The target is the crossover junction endodeoxyribonuclease RusA from Bakolyvirus.

Target sequence: MLEFRSYTVPYPPSVNRIWRAVEGRVVLSKVGRDYYRKAEAHVLKPGRVPPAITGCCVVWVRLWMPDNRARDIDNPIKVLFDLLTRCKVWVDDSQVDELHVSRARDENGGRVDIIVQYN

Starting minibinder sequence: QDNVPVRFESSGPNAEYRRAIRAGIAAGRREVRAVRRALGRRLTEAEAIAILSRHSRLALLRLDFGPDAELPQ

Predicted structure:
């Protein structure tokens, strides 16, 4: 079987706002906790959660930019992969064999579209 | 069997991606049938998945990078 899972989630805050250092540890900031709460609600459907993908994945990420500020396209990737791991979409992001990232514009506050392809 | 089931699951509106994947899978199924006829045998599941995967990847690539985009050789 050839399978595709599609997710649309809010555009994440910059990586330097998601995490903060506390006593030599790195923990989620309030901004980070709020982001994951919202984004996880978009990934997880009410009622049923499909099994985690255990095999190799090809991932497509389309970044719908929230504004025209200069942004690196790799900056949000760690946050998005951590989101999918937190939601048990896969076991670990080491399962990703191919990653494709593209930029687009969205004047309505931004979003991210993610396709996970596996078999 | 070379009639590989394909499933698409979505947590939100993704009409553009869904349409591209669906078009790619349709093109892939046409190629599977053509290759089966040329070879005179059914394809294995792995052979059919490779064809469907290539067409879906091409469709997604063209969605993101334009209609003239090509997969690397």

All structures and binding effects described here are predictions, and none has been measured.

## Step 1: L63F

The starting design is the first template, the best design so far. Its L63, in helix 2, only grazes target R62. Relative to the template, L63F is predicted to make a far poorer binder. No reliable pose emerges, and so light a contact does not explain the loss. L63 stays.

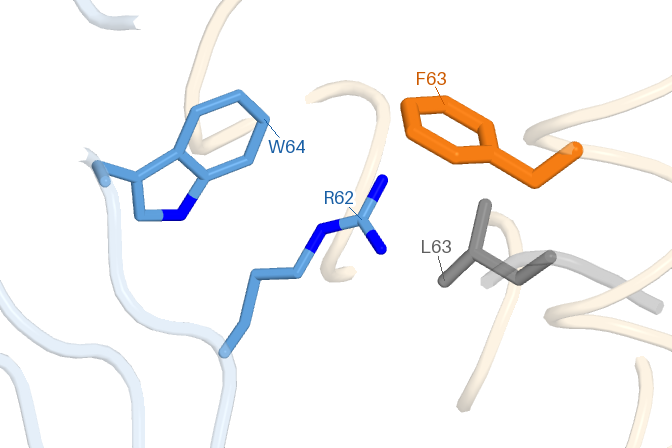
L63F near target R62 and W64, with the old side chain gray, the new one orange and target residues blue. Only one of the repeated predictions is pictured each time, with dashes for its possible hydrogen bonds; the description keeps to bonds found in a majority of the models.

## Step 2: S11N/L61A

Binder loop residue S11 pairs its backbone with target S6 and hydrogen-bonds to the backbone of target H42. Binder L61, in helix 2, brushes target W60. Swapping in S11N/L61A is expected to strengthen binding, and the pair enters the template.

N11 keeps both bonds, adds others to target T8 and K45, and rests against target Y7 and K45. Binder A61 settles against target W60. The longer amide plausibly anchors the loop better, though neither mutation can take sole credit.

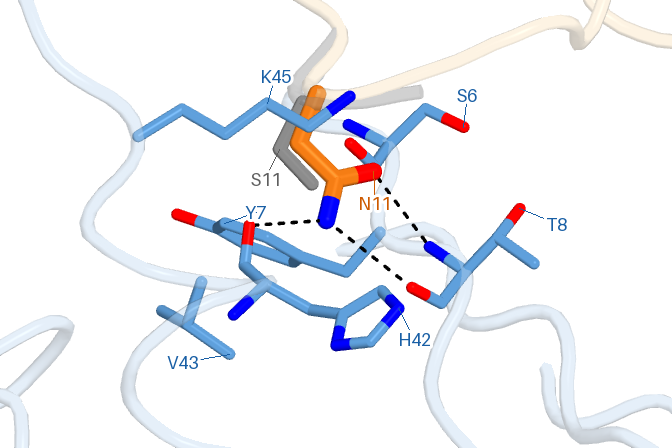
S11N with target S6, Y7, T8, H42, V43 and K45.

## Step 3: R7W

R7, on the binder's strand, lies against target M1, pairs its backbone with target L2 and F4, and sits near the like charge of target R48. R7W sharply lowers predicted affinity. The variant has no dependable pose, perhaps because a bulky, uncharged indole cannot replace a flexible cation beside the paired strands. R7 stays.

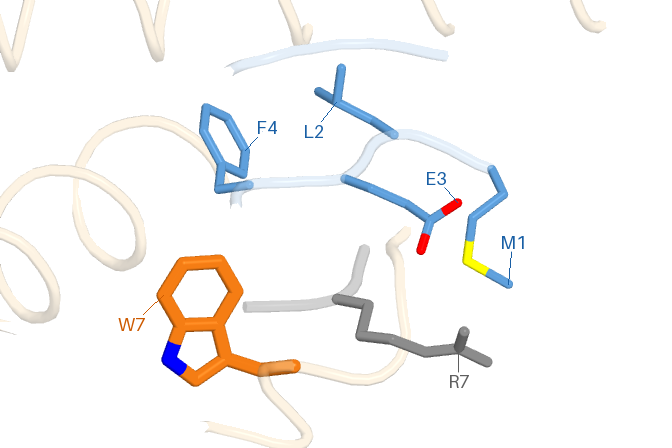
R7W overlaid on the template's pose, with target M1, L2, E3 and F4.

## Step 4: S56T/F65H

In binder helix 2, S56 touches target F4 and F65 touches target S102. The predicted binding call for S56T/F65H is a large loss. No convincing complex forms. The added methyl may crowd target F4, or histidine may pack less well than phenylalanine, but the effects cannot be separated. Neither mutation is kept.

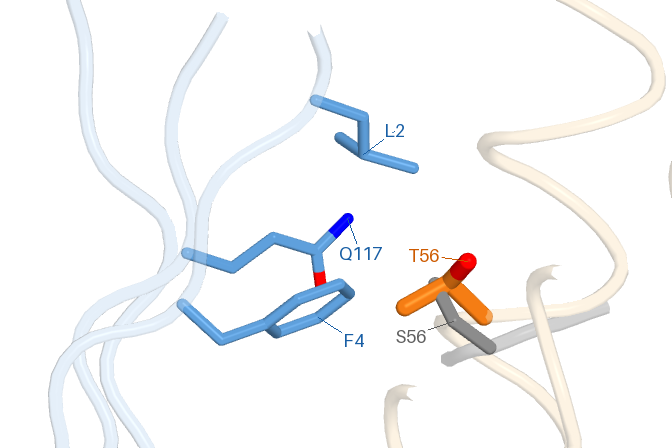
S56T overlaid on the template's pose, with target L2, F4 and Q117.

## Step 5: N11L/A61F

Binder N11 hydrogen-bonds to target S6, T8, H42 and K45 and leans on target Y7, while binder A61 meets target W60. Compared with the template, N11L/A61F gives a poorer predicted binder.

L11 retains only the backbone pairing with target S6 and the contact with target Y7, and F61 still meets target W60. Lost loop hydrogen bonds are a likely cause, although this pair alone cannot establish that. The template is unchanged.

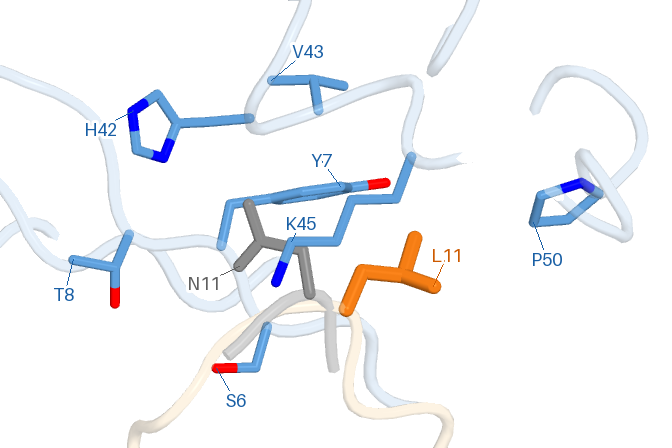
N11L with target S6, Y7, T8, H42, V43, K45 and P50.

## Step 6: N11L

Binder N11, with the same network around target T8 and H42, now changes alone. Swapping in N11L leaves a weaker binder in the prediction.

The bonds to target T8, H42 and K45 again disappear, and binder N14 loses its bond to target T8. Leucine is therefore unfavorable even without A61F, probably because it resembles asparagine in shape but has no side-chain donor or acceptor. N11 stays.

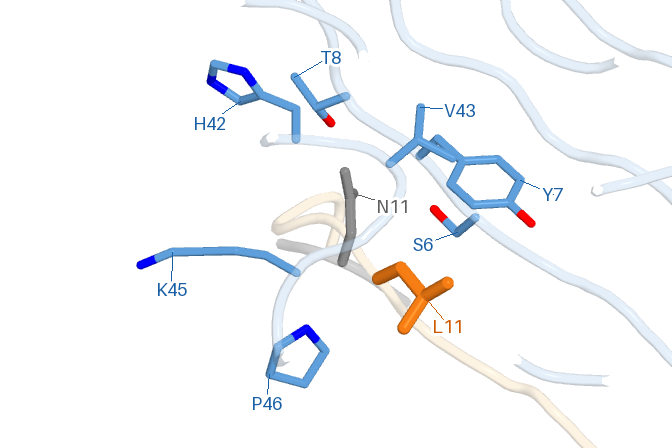
N11L with target S6, Y7, T8, H42, V43, K45 and P46.

## Step 7: S10V

S10, on the binder's strand, makes glancing contact with target S6. S10V lowers the computed affinity.

V10 packs against target S6 and a few contacts appear elsewhere, but binder N11 loses its bonds to the backbones of target T8 and H42. The branched side chain seems to shift the adjoining loop, costing more than the packing returns. S10 stays.

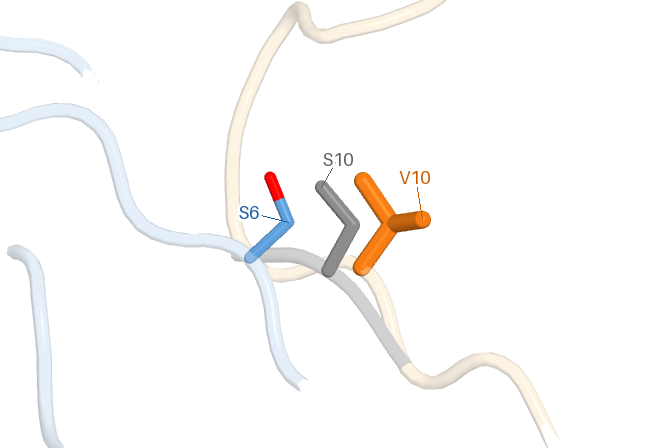
S10V beside target S6.

## Step 8: R7E

This mutation reverses the charge of binder R7, which runs along target M1, L2 and F4. The call for R7E is a large loss of predicted binding.

No trustworthy pose results. Although target R48 is nearby, so is target E3, which forms a salt bridge with R7 in the starting design and could repel glutamate. Together with R7W, this suggests a preference for a long, positive side chain. R7 stays.

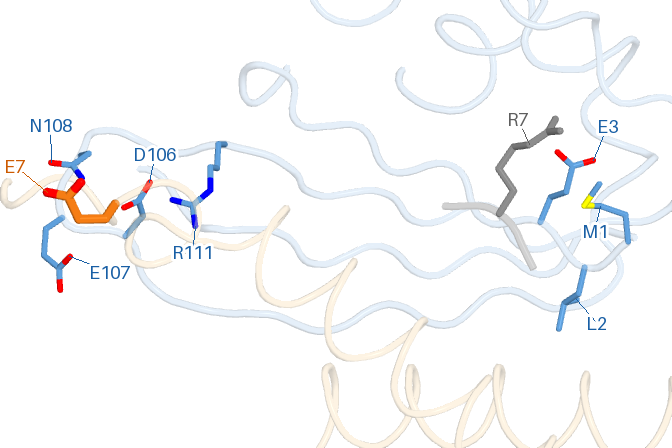
R7E overlaid on the template's pose, with target M1, L2, E3, D106, E107, N108 and R111.

## Step 9: N14H

Binder loop residue N14 hydrogen-bonds to target S6 and T8 and packs against the former. Relative to the template, N14H is predicted to make a much better binder, and it is carried forward.

H14 preserves those contacts and also reaches target Y7, while binder V6 and S10 gain packing on target L2 and S6, respectively. The imidazole likely suits this site because it adds a flat surface while still forming hydrogen bonds.

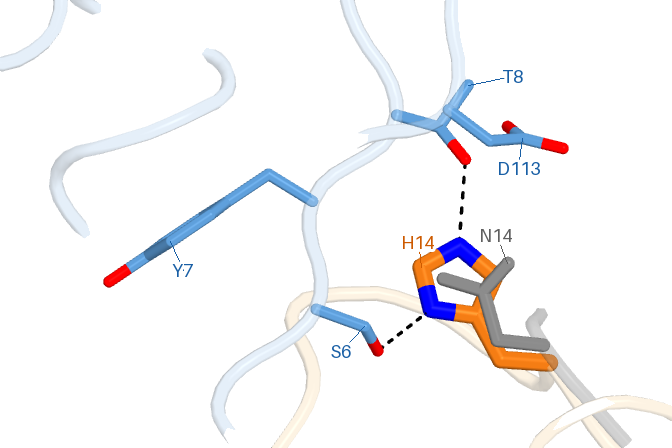
N14H with target S6, Y7, T8 and D113.

## Step 10: E16A

E16, in binder helix 1, forms a salt bridge with target R62. Swapping in E16A is expected to weaken binding greatly. A16 has no lasting contact with the target, and binder D64 stops packing against target S102. The charge pair appears to be an important anchor for this helix, and E16 stays.

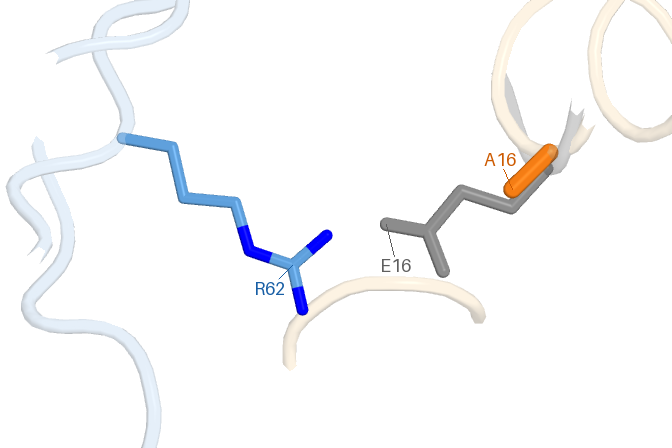
E16A beside target R62.

## Step 11: L60K

L60, in binder helix 2, sits against target W60 and I115. L60K cuts modelled affinity steeply. The binder can no longer be placed with confidence, probably because burying a charge against this hydrophobic patch is costly. L60 stays.

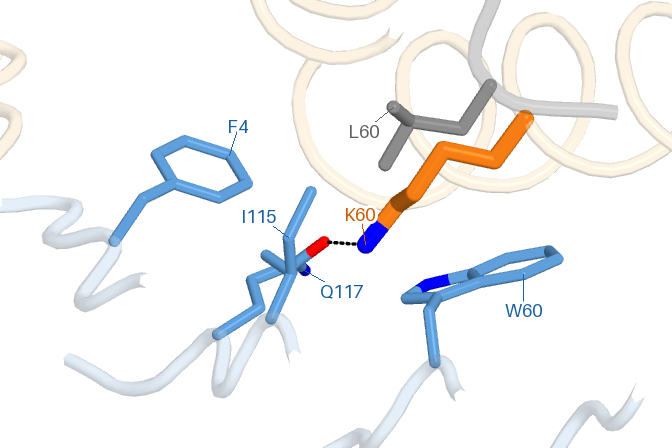
L60K with target F4, W60, I115 and Q117.

## Step 12: H14F

Binder H14 hydrogen-bonds to target S6 and T8 and lies against target S6 and Y7. The predicted call for H14F is a large loss.

F14 keeps the packing and extends it to target D113, but both hydrogen bonds vanish. A ring alone seems insufficient: asparagine and histidine can both engage the target's polar groups, whereas phenylalanine cannot. H14 stays.

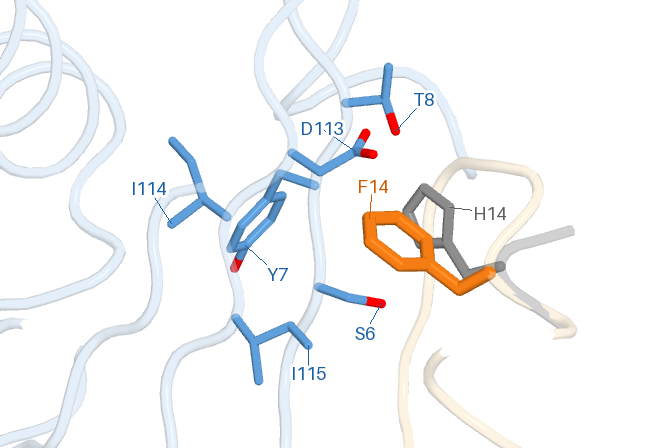
H14F with target S6, Y7, T8, D113, I114 and I115.

## Step 13: E9R/N11T

Binder E9 pairs its backbone with target F4 and S6, and binder N11 ties the loop to target S6, Y7, T8 and H42. Against the template, E9R/N11T makes a far poorer predicted binder.

The pose becomes uncertain. Arginine might be repelled by target R5, and threonine may be too short for asparagine's bonds, but either or both could be responsible. Both are dropped.

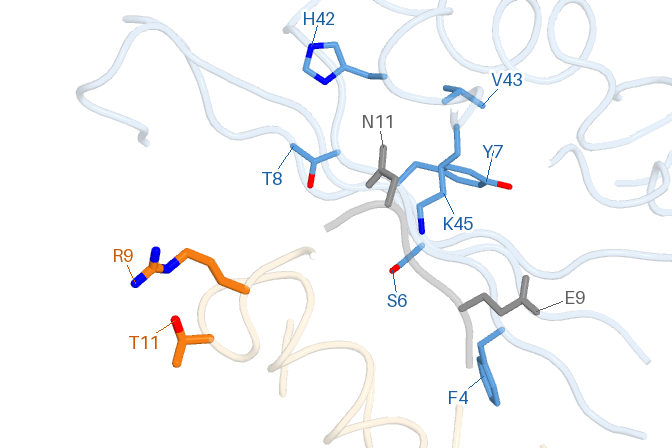
E9R/N11T overlaid on the template's pose, with target F4, S6, Y7, T8, H42, V43 and K45.

## Step 14: E45L/L60H

In binder helix 2, E45 hydrogen-bonds to the backbone of target M1, and L60 covers target W60 and I115. Swapping in E45L/L60H is predicted to leave a much weaker binder.

No reliable complex emerges. A polar residue at binder position 60 may be unwelcome, as L60K suggests, but removing the E45 carboxylate could also matter. Neither mutation is kept.

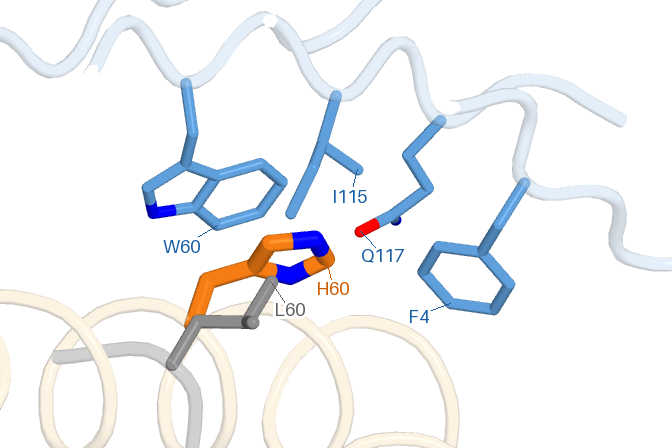
L60H overlaid on the template's pose, with target F4, W60, I115 and Q117.

## Step 15: I21L

I21, in binder helix 1, rests on target F4. I21L greatly lowers the computed affinity.

L21 still touches target F4, but binder F8 loses its packing on target S6, and binder Y17 loses its hydrogen bond to target D113. Moving the branch point may nudge these residues, though the contacts only partly explain so large an effect. I21 stays.

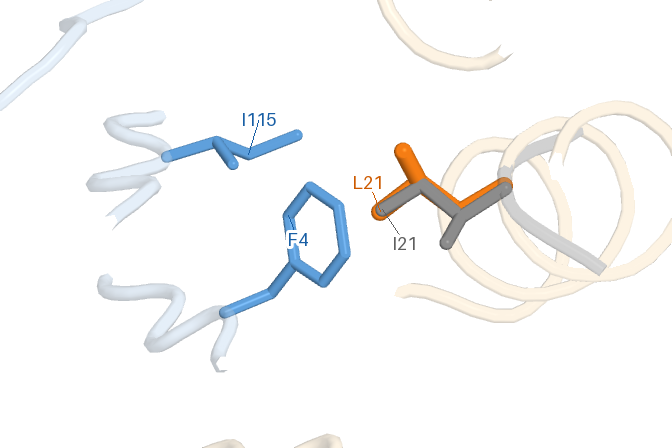
I21L with target F4 and I115.

## Step 16: I21M

Binder I21, against target F4, now becomes an unbranched methionine. The modelled binding call for I21M is a large loss.

The binder adopts a different pose, with M21 on target W60 and I115. Since both replacements are hydrophobic, isoleucine's particular shape probably helps seat helix 1. The template keeps I21.

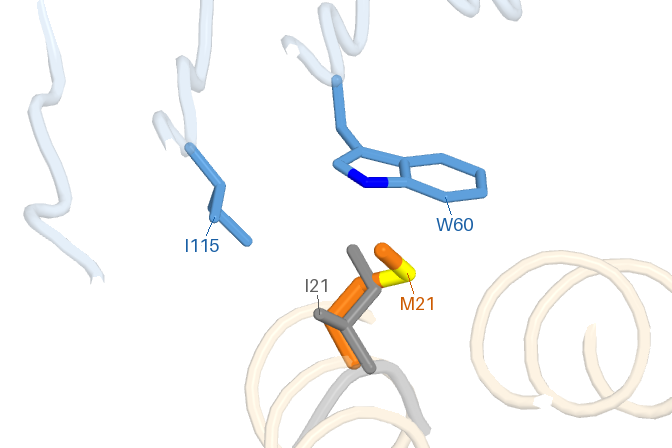
I21M with target W60 and I115, the template binder overlaid on the variant's pose.

## Step 17: D64L

D64, in binder helix 2, forms a salt bridge with target R62 and both touches and hydrogen-bonds to target S102. Relative to the template, D64L is predicted to make a far better binder, and it is kept.

L64 gives up those contacts to pack against target W60. Binder A61 regains contact with that tryptophan, binder F65 reaches target H100, and binder Y17 hydrogen-bonds to target R62. Covering the indole seems worth more than a second salt bridge to an arginine already paired with binder E16.

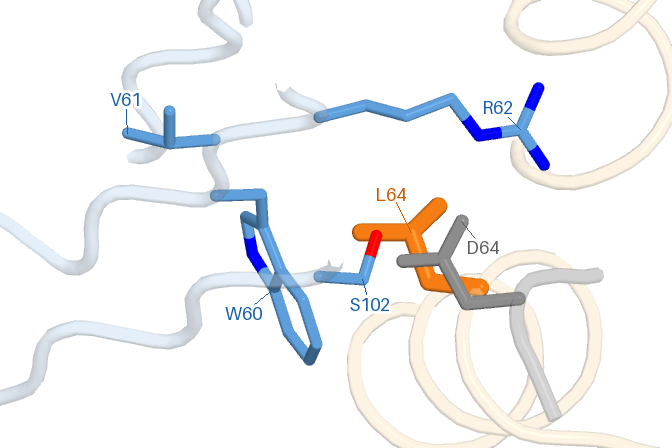
D64L with target W60, V61, R62 and S102.

## The final design

The best design carries S11N/N14H/L61A/D64L. It is predicted to bind far better than the starting design, with a confidently modelled interface.

Final sequence: QDNVPVRFESNGPHAEYRRAIRAGIAAGRREVRAVRRALGRRLTEAEAIAILSRHSRLALARLLFGPDAELPQ

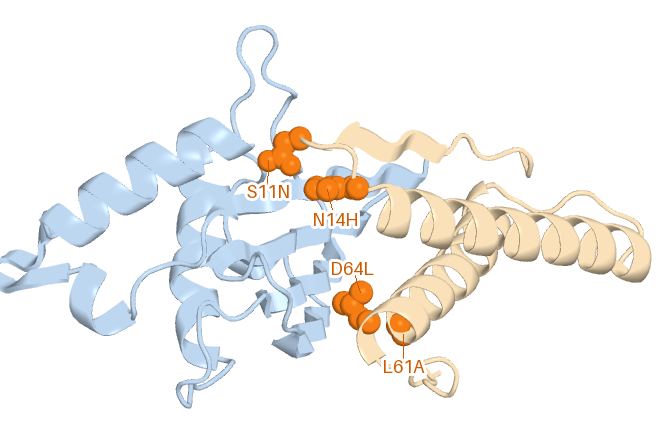
The whole final complex, with the target pale blue, the binder pale orange and the side chains of S11N/N14H/L61A/D64L as orange spheres.

## What this target wants

The predictions favor a binder whose residues 5 to 11 pair, backbone to backbone, with target L2, F4 and S6. Along this stretch, binder position 7 prefers arginine to tryptophan or glutamate, and position 10 prefers serine to valine. The binder loop does best with side chains that both pack and hydrogen-bond: N11 for the backbones of target T8 and H42, and H14 for target S6, Y7 and T8.

The helices are favored when they cover target F4, W60 and I115 with closely fitting nonpolar residues, namely isoleucine at binder position 21 and leucine at 60 and 64. Beside that patch, binder E16 supplies the negative charge for target R62, and binder Y17 hydrogen-bonds to target R62 and D113.

The predictions argue against nonpolar residues at binder positions 11 and 14, removing the acid at 16, a charge at 60, phenylalanine at 63, and even conservative changes at 21. Binder E9, E45, S56 and F65 change only within unfavorable pairs, so keeping them is prudent, though their individual importance is unresolved.